Substitutions in a nanobody directed at a GntR family regulator

The target is a GntR family transcriptional regulator from Actinomycetes, possibly a single domain of it.

Target sequence: MHERVAAAVRRAVASGELVRGSRLPTARELADRFGVNTNTVLRGYRQLSGEGLIELRRGRGAVVVGEADLARLNRLVDELLAEAARVGMSRGELVALLTRRS

Starting nanobody, numbered sequentially along the chain: QVQLQESGGGLVQPGGSLRLSCSASGSIFSFNDMGWYRQALGKQRELVANIFNGGLKIYIDSVKGRFTISRDNAKNMVYLQMNSLKPEDTAVYFCNAVRYDEDDPDGSTEYWGQGTQVTVSS

In silico complex, binder last:
């Protein structure tokens, strides 16, 4: 479920429906519509914040701060990390591989 | 007193399109979000699409890519453009609007329309 929240925000930024500075709904508002608890929405928001797409601000809620291209790159990195884990490659081995290819 | 009125329903063939409209009349104020729900015969009412005051849109998976929600805050209108309609989309479609109480974090008021029938049949 928290990935559905993150996907919705990424899509809206990619399409231009949300731009840098756009305010996101509160976790309560969004949780009510998805039928989930607010902690599930907050997990999705924290994921987006970790990707650099949004910022969680005290008293202002969540605000879009990143560009869709960076969010896309971060998703590809996450997919790469998951694949490396599945085949037993350590993060250090993956970093070394990327370094050699650059 | 707020009243929501849907329009634009009807009978359409599979693959066809309809545009639903919902107007909000009564007290003039902003809603935190507006949206569309649907209820097929014998089923529970389900969310179809919602649009929040900041512009974020959400859709259920079965309508993504086919339905587009939009709103006009100046007119207190919300729209649902429905393309590539399937028999499974047959339902009564309800407009919904929510306003949260500024002074009560648990307080909200939810408004519903009477519904408009959408029938997709060959």
């Amino acid at each position: 479920m928290h990935e559905r929240v993150a996907a919705a925000v990424r899509r809206a930024v990619a399409s231009g429906e949300l731009v840098r500075g756009s305010r996101l709904p509160t976790a309560r508002e969004l949780a009510d519509r998805f039928g989930v608890n607010t902690n599930t929405v907050l997990r999705g928001y924290r994921q987006l914040s970790g990707e650099g797409l949004i910022e969680l601000r005290r008293g202002r809620g969540a605000v879009v701060v990143g560009e869709a291209d960076l969010a896309r790159l971060n998703r590809l990195v996450d997919e790469l990390l998951a694949e490396a884990a599945r085949v037993g490659m350590s993060r250090g081995e993956l970093v070394a591989l990327l370094t050699r290819r650059s | 007193q707020v009243q929501l009125q849907e329009s634009g329903g009807g009978l359409v063939q599979p693959g066809g399109s309809l545009r639903l409209s919902c107007s909000a009349s009564g007290s003039i104020f902003s809603f935190n979000d507006m949206g569309w729900y649907r209820q097929a015969l014998g089923k529970q009412r389900e969310l179809v699409a919602n649009i929040f005051n900041g512009g974020l849109k959400i859709y259920i998976d079965s309508v993504k890519g086919r339905f587009t929600i939009s709103r006009d805050n100046a007119k207190n209108m919300v729209y649902l453009q429905m393309n590539s309609l399937k028999p499974e989309d047959t339902a009564v479609y309800f407009c919904n609007a929510v306003r949260y109480d500024e002074d009560d974090p648990d307080g909200s008021t939810e408004y519903w329309g009477q519904g408009t029938q959408v029938t997709v049949s060959s």

All structures and outcomes described here come from computation rather than measurement.

The first mutant carries N50->D in CDR2, and its predicted binding to the target gets worse. The substitution turns a neutral amide into a negative carboxylate. Neither the mutant nor the starting design is placed reliably on the target, so contacts cannot explain the difference. The starting design remains the reference, the best design so far and the parent of the next mutant.

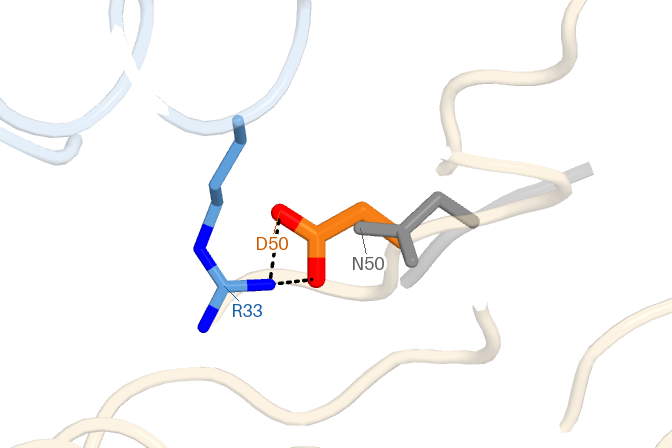
N50->D is shown with target R33, with the old side chain in gray, the new one in orange and the target in blue. Here and below, any dashes link polar atoms that lie close in one sampled model; the description keeps to bonds found in a majority of the models.

N96->D, at the base of CDR3, appears to impair predicted binding. The chemical change is the same, and again neither design has a dependable binding position from which to infer a cause. The reference keeps N96.

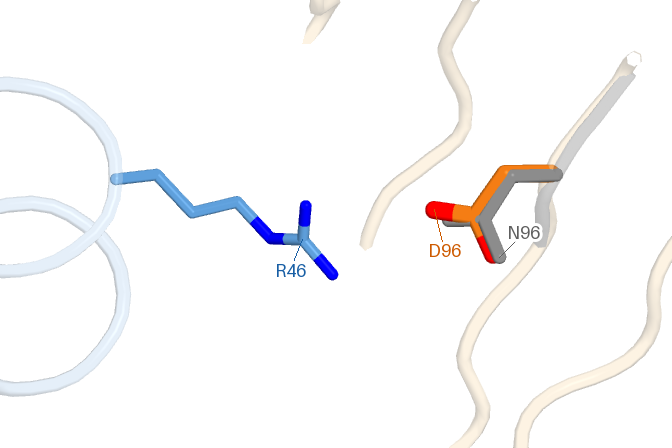
N96->D is shown with target R46, the old binder laid onto the new pose.

Next to the reference, the mutant combining G54->P in CDR2 with N96->R in CDR3 is predicted to bind worse. Proline restricts a flexible backbone, and arginine adds a long, positive side chain. The complex is still uncertain, the two effects cannot be separated, and neither substitution is kept.

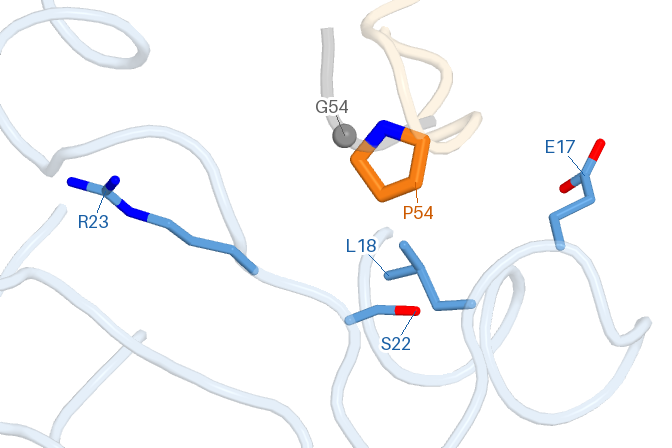
G54->P is shown with target E17, L18, S22 and R23.

With L56->M in CDR2, the reference is outperformed in predicted binding. A credible binding position now emerges, in which M56 rests against target A8 and V9 in a helix and target L18 and P25 in loops. These residues form a nonpolar patch, and the unbranched, flexible methionine may fit it more readily than leucine does. This mutant becomes the reference.

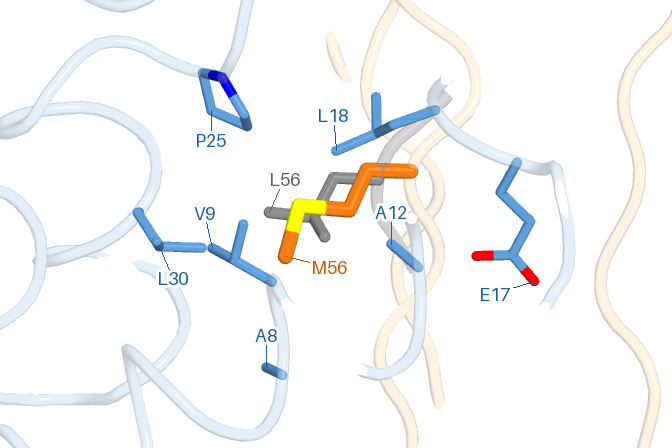
L56->M is shown with target A8, V9, A12, E17, L18, P25 and L30.

G107->D in CDR3 leaves predicted affinity about the same. Both the glycine and the aspartate only graze target R28. Elsewhere, binder D106 gains a salt bridge with target R28, binder L47 meets target R33, and binder K57 gains a backbone hydrogen bond to target R11, which is no longer close to the like charge of binder K64. Binder Y100, however, loses its packing against target D32. These shifts may offset one another, and the reference keeps G107.

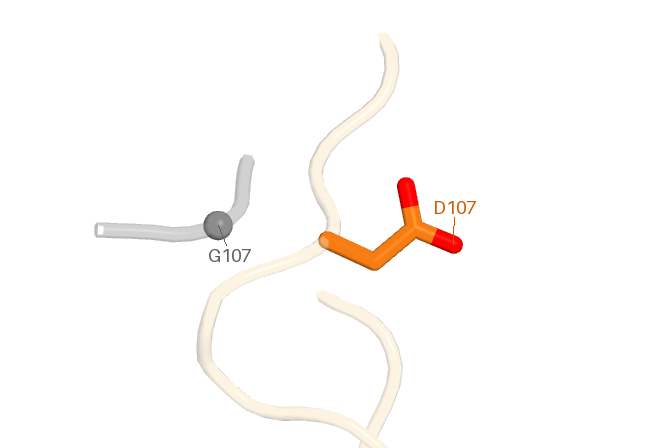
G107->D is shown, with no target residue close enough to be drawn.

For N50->T in CDR2 together with D104->T in CDR3, the computed verdict is detrimental. In the reference, N50 lies against target R33 and hydrogen-bonds to it, while D104 makes a backbone hydrogen bond to target R28. The mutant has no reliable placement. A short, branched threonine might disturb either arginine contact, but the pair does not reveal which. Both substitutions are discarded.

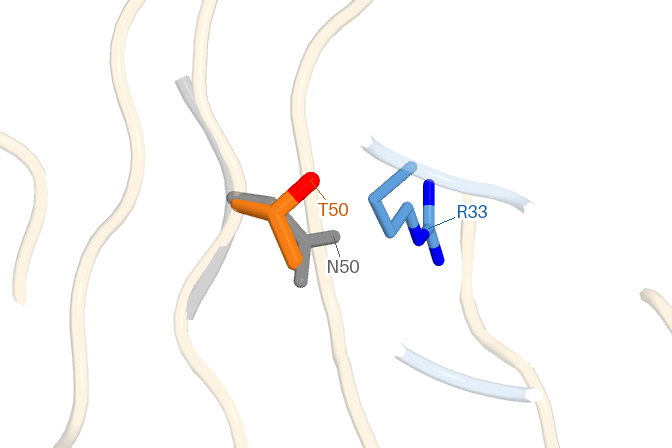
N50->T is shown with target R33.

When it comes to M34->I in CDR1 with V98->A in CDR3, predicted binding gets better. Both original residues only brush target R33; A98 still does, and I34 has no lasting contact. The gains lie elsewhere, as binder E110 forms a salt bridge with target R33 and binder M56 extends its packing to target L30. The substitutions may act indirectly, by letting the loops settle differently, and neither can be credited alone. Both enter the reference.

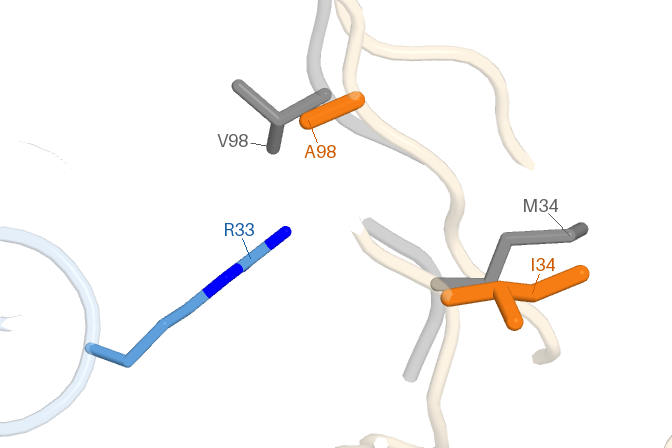
V98->A and M34->I are shown with target R33.

S108->K in CDR3 appears to improve predicted binding. The serine makes only marginal contact with target R28, whereas the longer lysine lies against target D32 and forms a salt bridge with it. The new positive charge also comes close to target R33, but the attraction to the aspartate seems to outweigh that repulsion. K108 is carried forward.

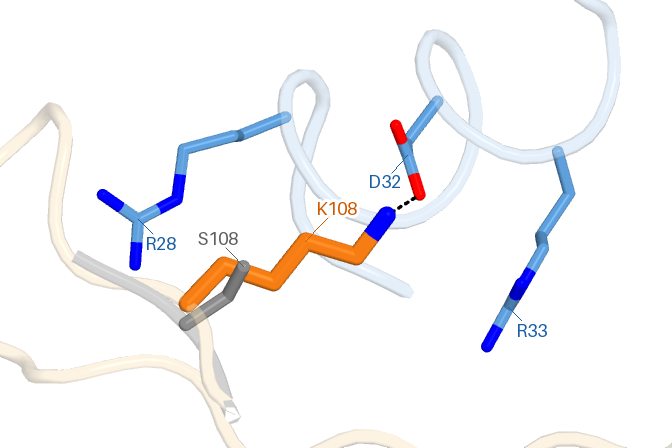
S108->K is shown with target R28, D32 and R33.

Compared with the reference, the M56->F mutant in CDR2 is predicted to bind worse. The ring covers the same target residues as the methionine: A8, V9, A12, L18, P25 and L30. Nearby, binder K57 loses its backbone hydrogen bond to target R11, and binder K64 approaches that same positive residue. In this background, the rigid ring may shift the binder without reaching any new partner. The reference keeps M56.

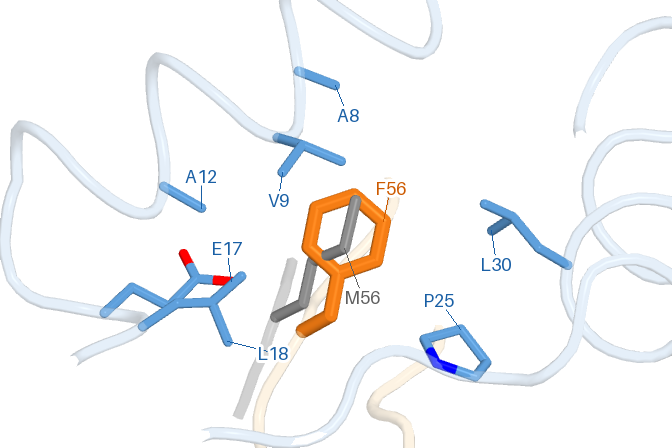
M56->F is shown with target A8, V9, A12, E17, L18, P25 and L30.

If F52->L is made in CDR2, the reference is by far the better predicted binder. F52 sits against target P25 and the helical residues E29, L30 and R33, and with leucine the complex can no longer be modelled with confidence. Since leucine is also hydrophobic, the size and flat face of the ring probably matter here. F52 stays.

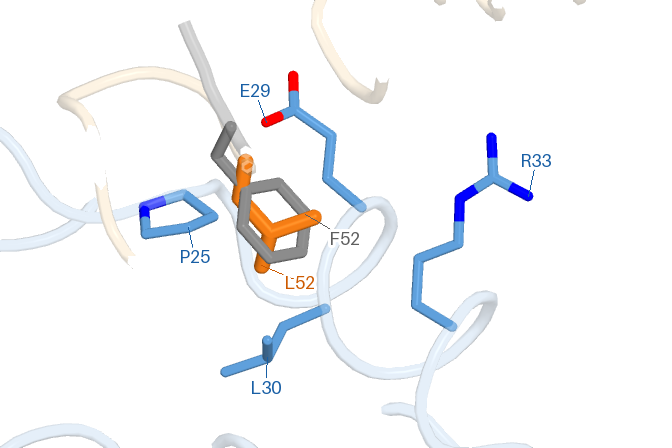
F52->L is shown with target P25, E29, L30 and R33, the mutant laid onto the earlier design's pose.

Three CDR3 substitutions, Y100->L, D104->V and E110->R, together worsen predicted affinity. Y100 lies along target R28, E29 and D32 and hydrogen-bonds to the last of these, and D104 has its backbone hydrogen bond to target R28. Neither replacement keeps a stable contact. The charge reversal at binder position 110 trades a salt bridge with target R33 for one with target D32, leaving a like charge near R33. Binder N50 gains a hydrogen bond to target R33 and binder K108 moves clear of that arginine, but this seems not to make up for the losses. The cost cannot be assigned to one substitution, and none is kept.

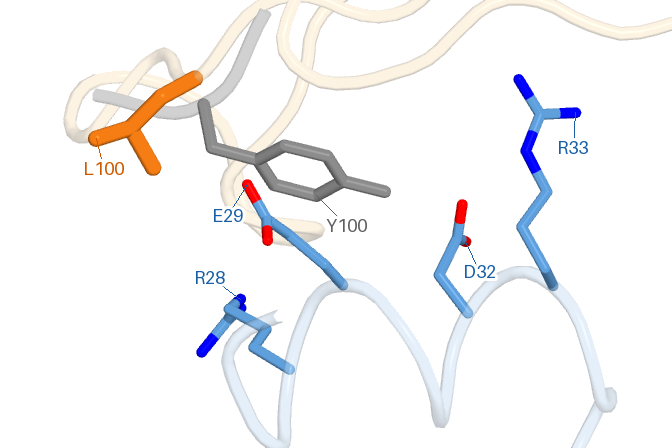
Y100->L is shown with target R28, E29, D32 and R33.

The computed verdict on F52->Y in CDR2 is unfavorable. Tyrosine preserves the packing against target P25, E29, L30 and R33 and adds a hydrogen bond to the backbone of target E29, so the contacts alone do not explain the decline. Partly burying the hydroxyl may cost more than the new bond returns. The reference keeps phenylalanine, which fares better than both alternatives.

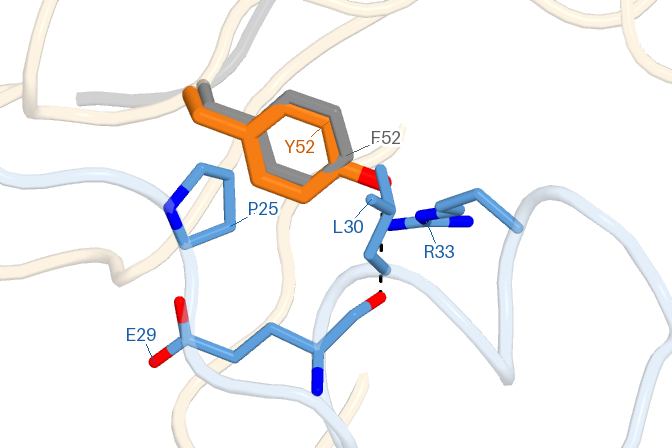
F52->Y is shown with target P25, E29, L30 and R33.

As for I58->T in CDR2 combined with Y100->I and G107->Y in CDR3, predicted binding gets much worse. In the reference, I58 packs against target F34, Y100 lies along target R28, E29 and D32, and G107 makes a backbone hydrogen bond to target R28. The mutant has no trustworthy binding position. Weaker nonpolar packing, loss of the Y100 ring and crowding where the glycine was are all plausible causes. All three substitutions are dropped.

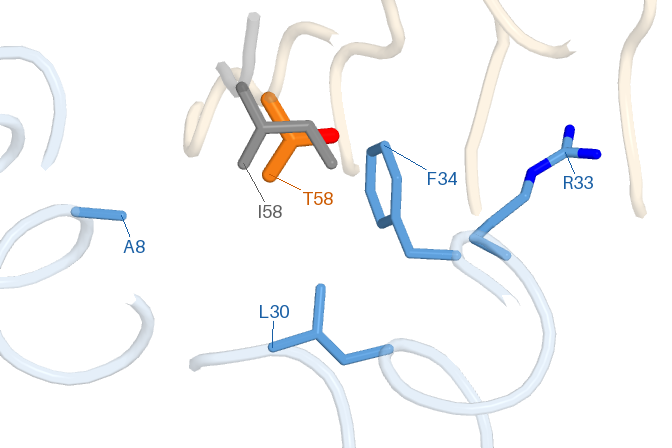
I58->T is shown with target A8, L30, R33 and F34.

N32->D and D33->A in CDR1, combined with M56->F in CDR2, appear to improve predicted binding. The CDR1 changes look costly in isolation. Binder position 32 still touches target E29 but exchanges a hydrogen bond for a like-charge approach, and binder position 33 gives up a salt bridge with target R33 for simple packing. Around that arginine, however, binder Y37 gains packing and binder N50 a hydrogen bond, while binder L47 loses contact and the like charge of binder K108 withdraws.

F56 covers the nonpolar patch and now reaches target L24 as well, although binder K57 again loses its bond to target R11 and binder K64 again approaches it. Because M56->F alone is unfavorable, the gain presumably depends on one or both CDR1 substitutions, perhaps through a better seating of target R33. All three enter the reference.

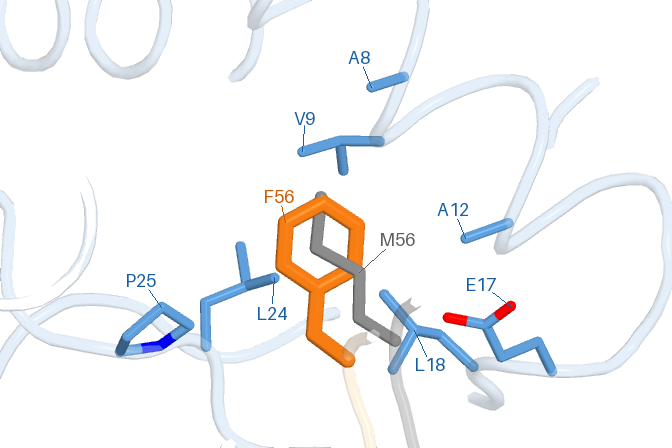
M56->F is shown with target A8, V9, A12, E17, L18, L24 and P25.

Next to this reference, the mutant with D32->T in CDR1, F56->Y in CDR2 and E102->P in CDR3 is predicted to bind far worse. Its placement is unreliable. Threonine removes the like charge beside target E29, but tyrosine brings a hydroxyl to the nonpolar patch, and proline constrains CDR3 at a residue that only skims target R28. The individual effects are unresolved, and none of the substitutions is kept.

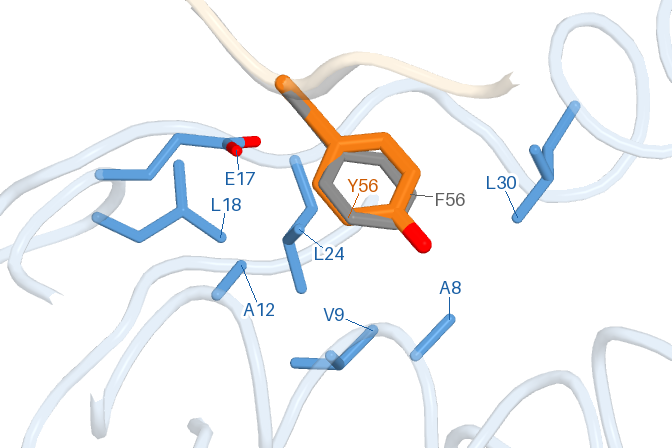
F56->Y is shown with target A8, V9, A12, E17, L18, L24 and L30, the mutant laid onto the earlier design's pose.

With N53->S in CDR2, the reference is roughly matched in predicted binding. Neither residue makes a persistent contact with the target, which probably explains why one small polar side chain can stand in for the other. The reference keeps N53.

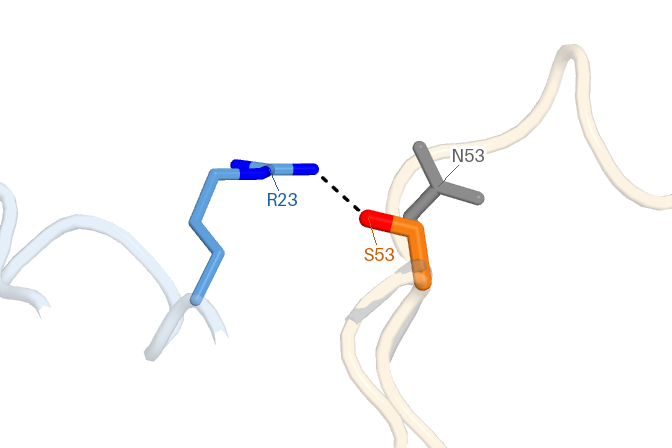
N53->S is shown with target R23.

A33->E in CDR1, with N96->E and K108->Q in CDR3, greatly worsens predicted affinity. In the reference, A33 packs against target R33, N96 hydrogen-bonds to it, and K108 pairs with target D32. The mutant yields no convincing complex. Glutamates might seem suited to an arginine, but they could crowd its surroundings, and neutral glutamine cannot keep the salt bridge. No single cause is isolated, and the reference stands.

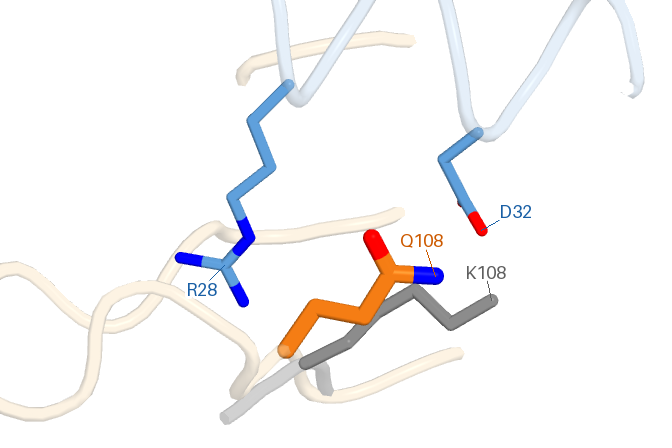
K108->Q is shown with target R28 and D32, the mutant laid onto the earlier design's pose.

For Y100->E in CDR3, the computed verdict is strongly detrimental. The glutamate gains a salt bridge with target R28, but it lies against the like charge of target E29 and lacks the tyrosine's packing on target R28 and D32 and its hydrogen bond to the latter. Binder D101, D104 and G107 also lose their backbone hydrogen bonds to target R28. The tyrosine therefore seems to hold the loop in place, consistent with the declines of the mutants containing L100 and I100. Y100 is retained.

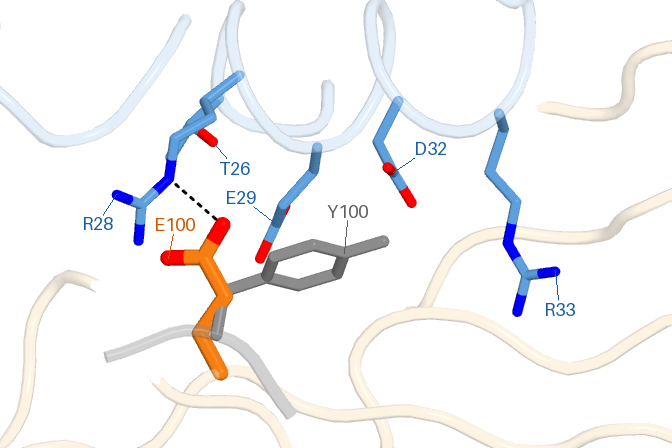
Y100->E is shown with target T26, R28, E29, D32 and R33.

When it comes to F29->S in CDR1, predicted binding stays about where it was. Neither side chain engages the target consistently, so even this large change in size and polarity seems to pass unnoticed at the interface. The reference keeps F29.

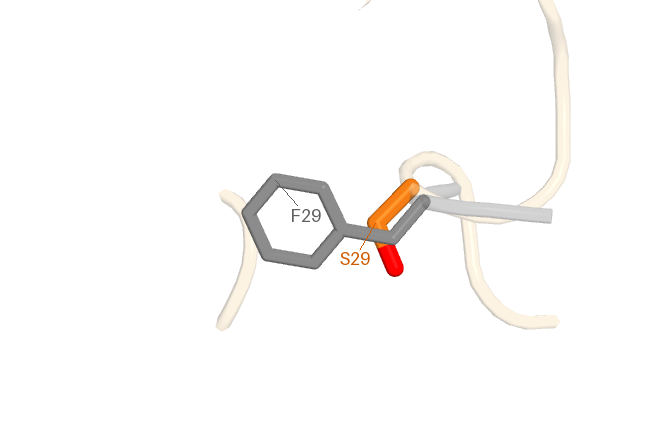
F29->S is shown, with no target residue close enough to be drawn.

The best design overall carries N32->D, D33->A, M34->I, L56->F, V98->A and S108->K. It is predicted to bind far better than the starting nanobody, although its modelled interface is only moderately confident.

Final sequence: QVQLQESGGGLVQPGGSLRLSCSASGSIFSFDAIGWYRQALGKQRELVANIFNGGFKIYIDSVKGRFTISRDNAKNMVYLQMNSLKPEDTAVYFCNAARYDEDDPDGKTEYWGQGTQVTVSS

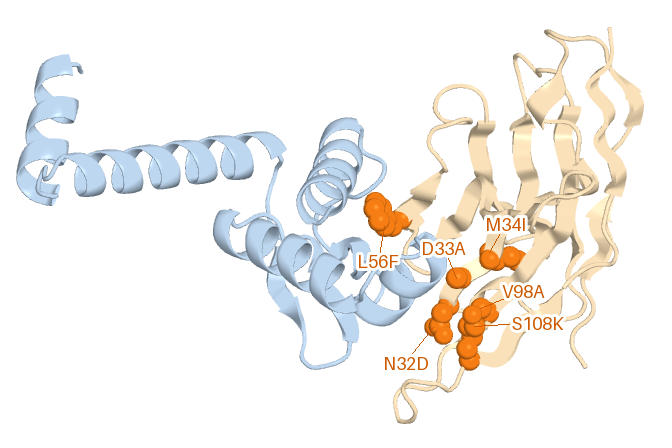
The final complex is shown with the target in pale blue, the binder in pale orange and the side chains that differ from the start as orange spheres.

The predictions favor a binder that covers the target's nonpolar surface with CDR2. Position 56 suits a large hydrophobic side chain facing target A8, V9, A12, L18, P25 and L30: methionine is preferred with the original N32 and D33, and phenylalanine succeeds alongside D32 and A33. Position 52 favors phenylalanine over leucine or tyrosine, and binder I58 adds packing against target L30, R33 and F34.

The charged helix of the target appears to need well-placed partners. Target R33 is surrounded by packing from binder A33, hydrogen bonds from binder Y37, N50 and N96, and a salt bridge from binder E110. Target D32 favors a lysine at binder position 108. Binder Y100 spans target R28, E29 and D32, while D101, D104, P105 and G107 of CDR3 hold target R28 through backbone hydrogen bonds.

The predictions argue against removing the ring at binder position 52 or 100. Every mutant that replaces N50 or N96 also fares worse, though that evidence rests on uncertain complexes, often with several substitutions. An extra salt bridge or hydrogen bond is no assurance of a gain, particularly at the expense of packing. Binder positions 29 and 53, which make no lasting contact, tolerate serine with little predicted effect.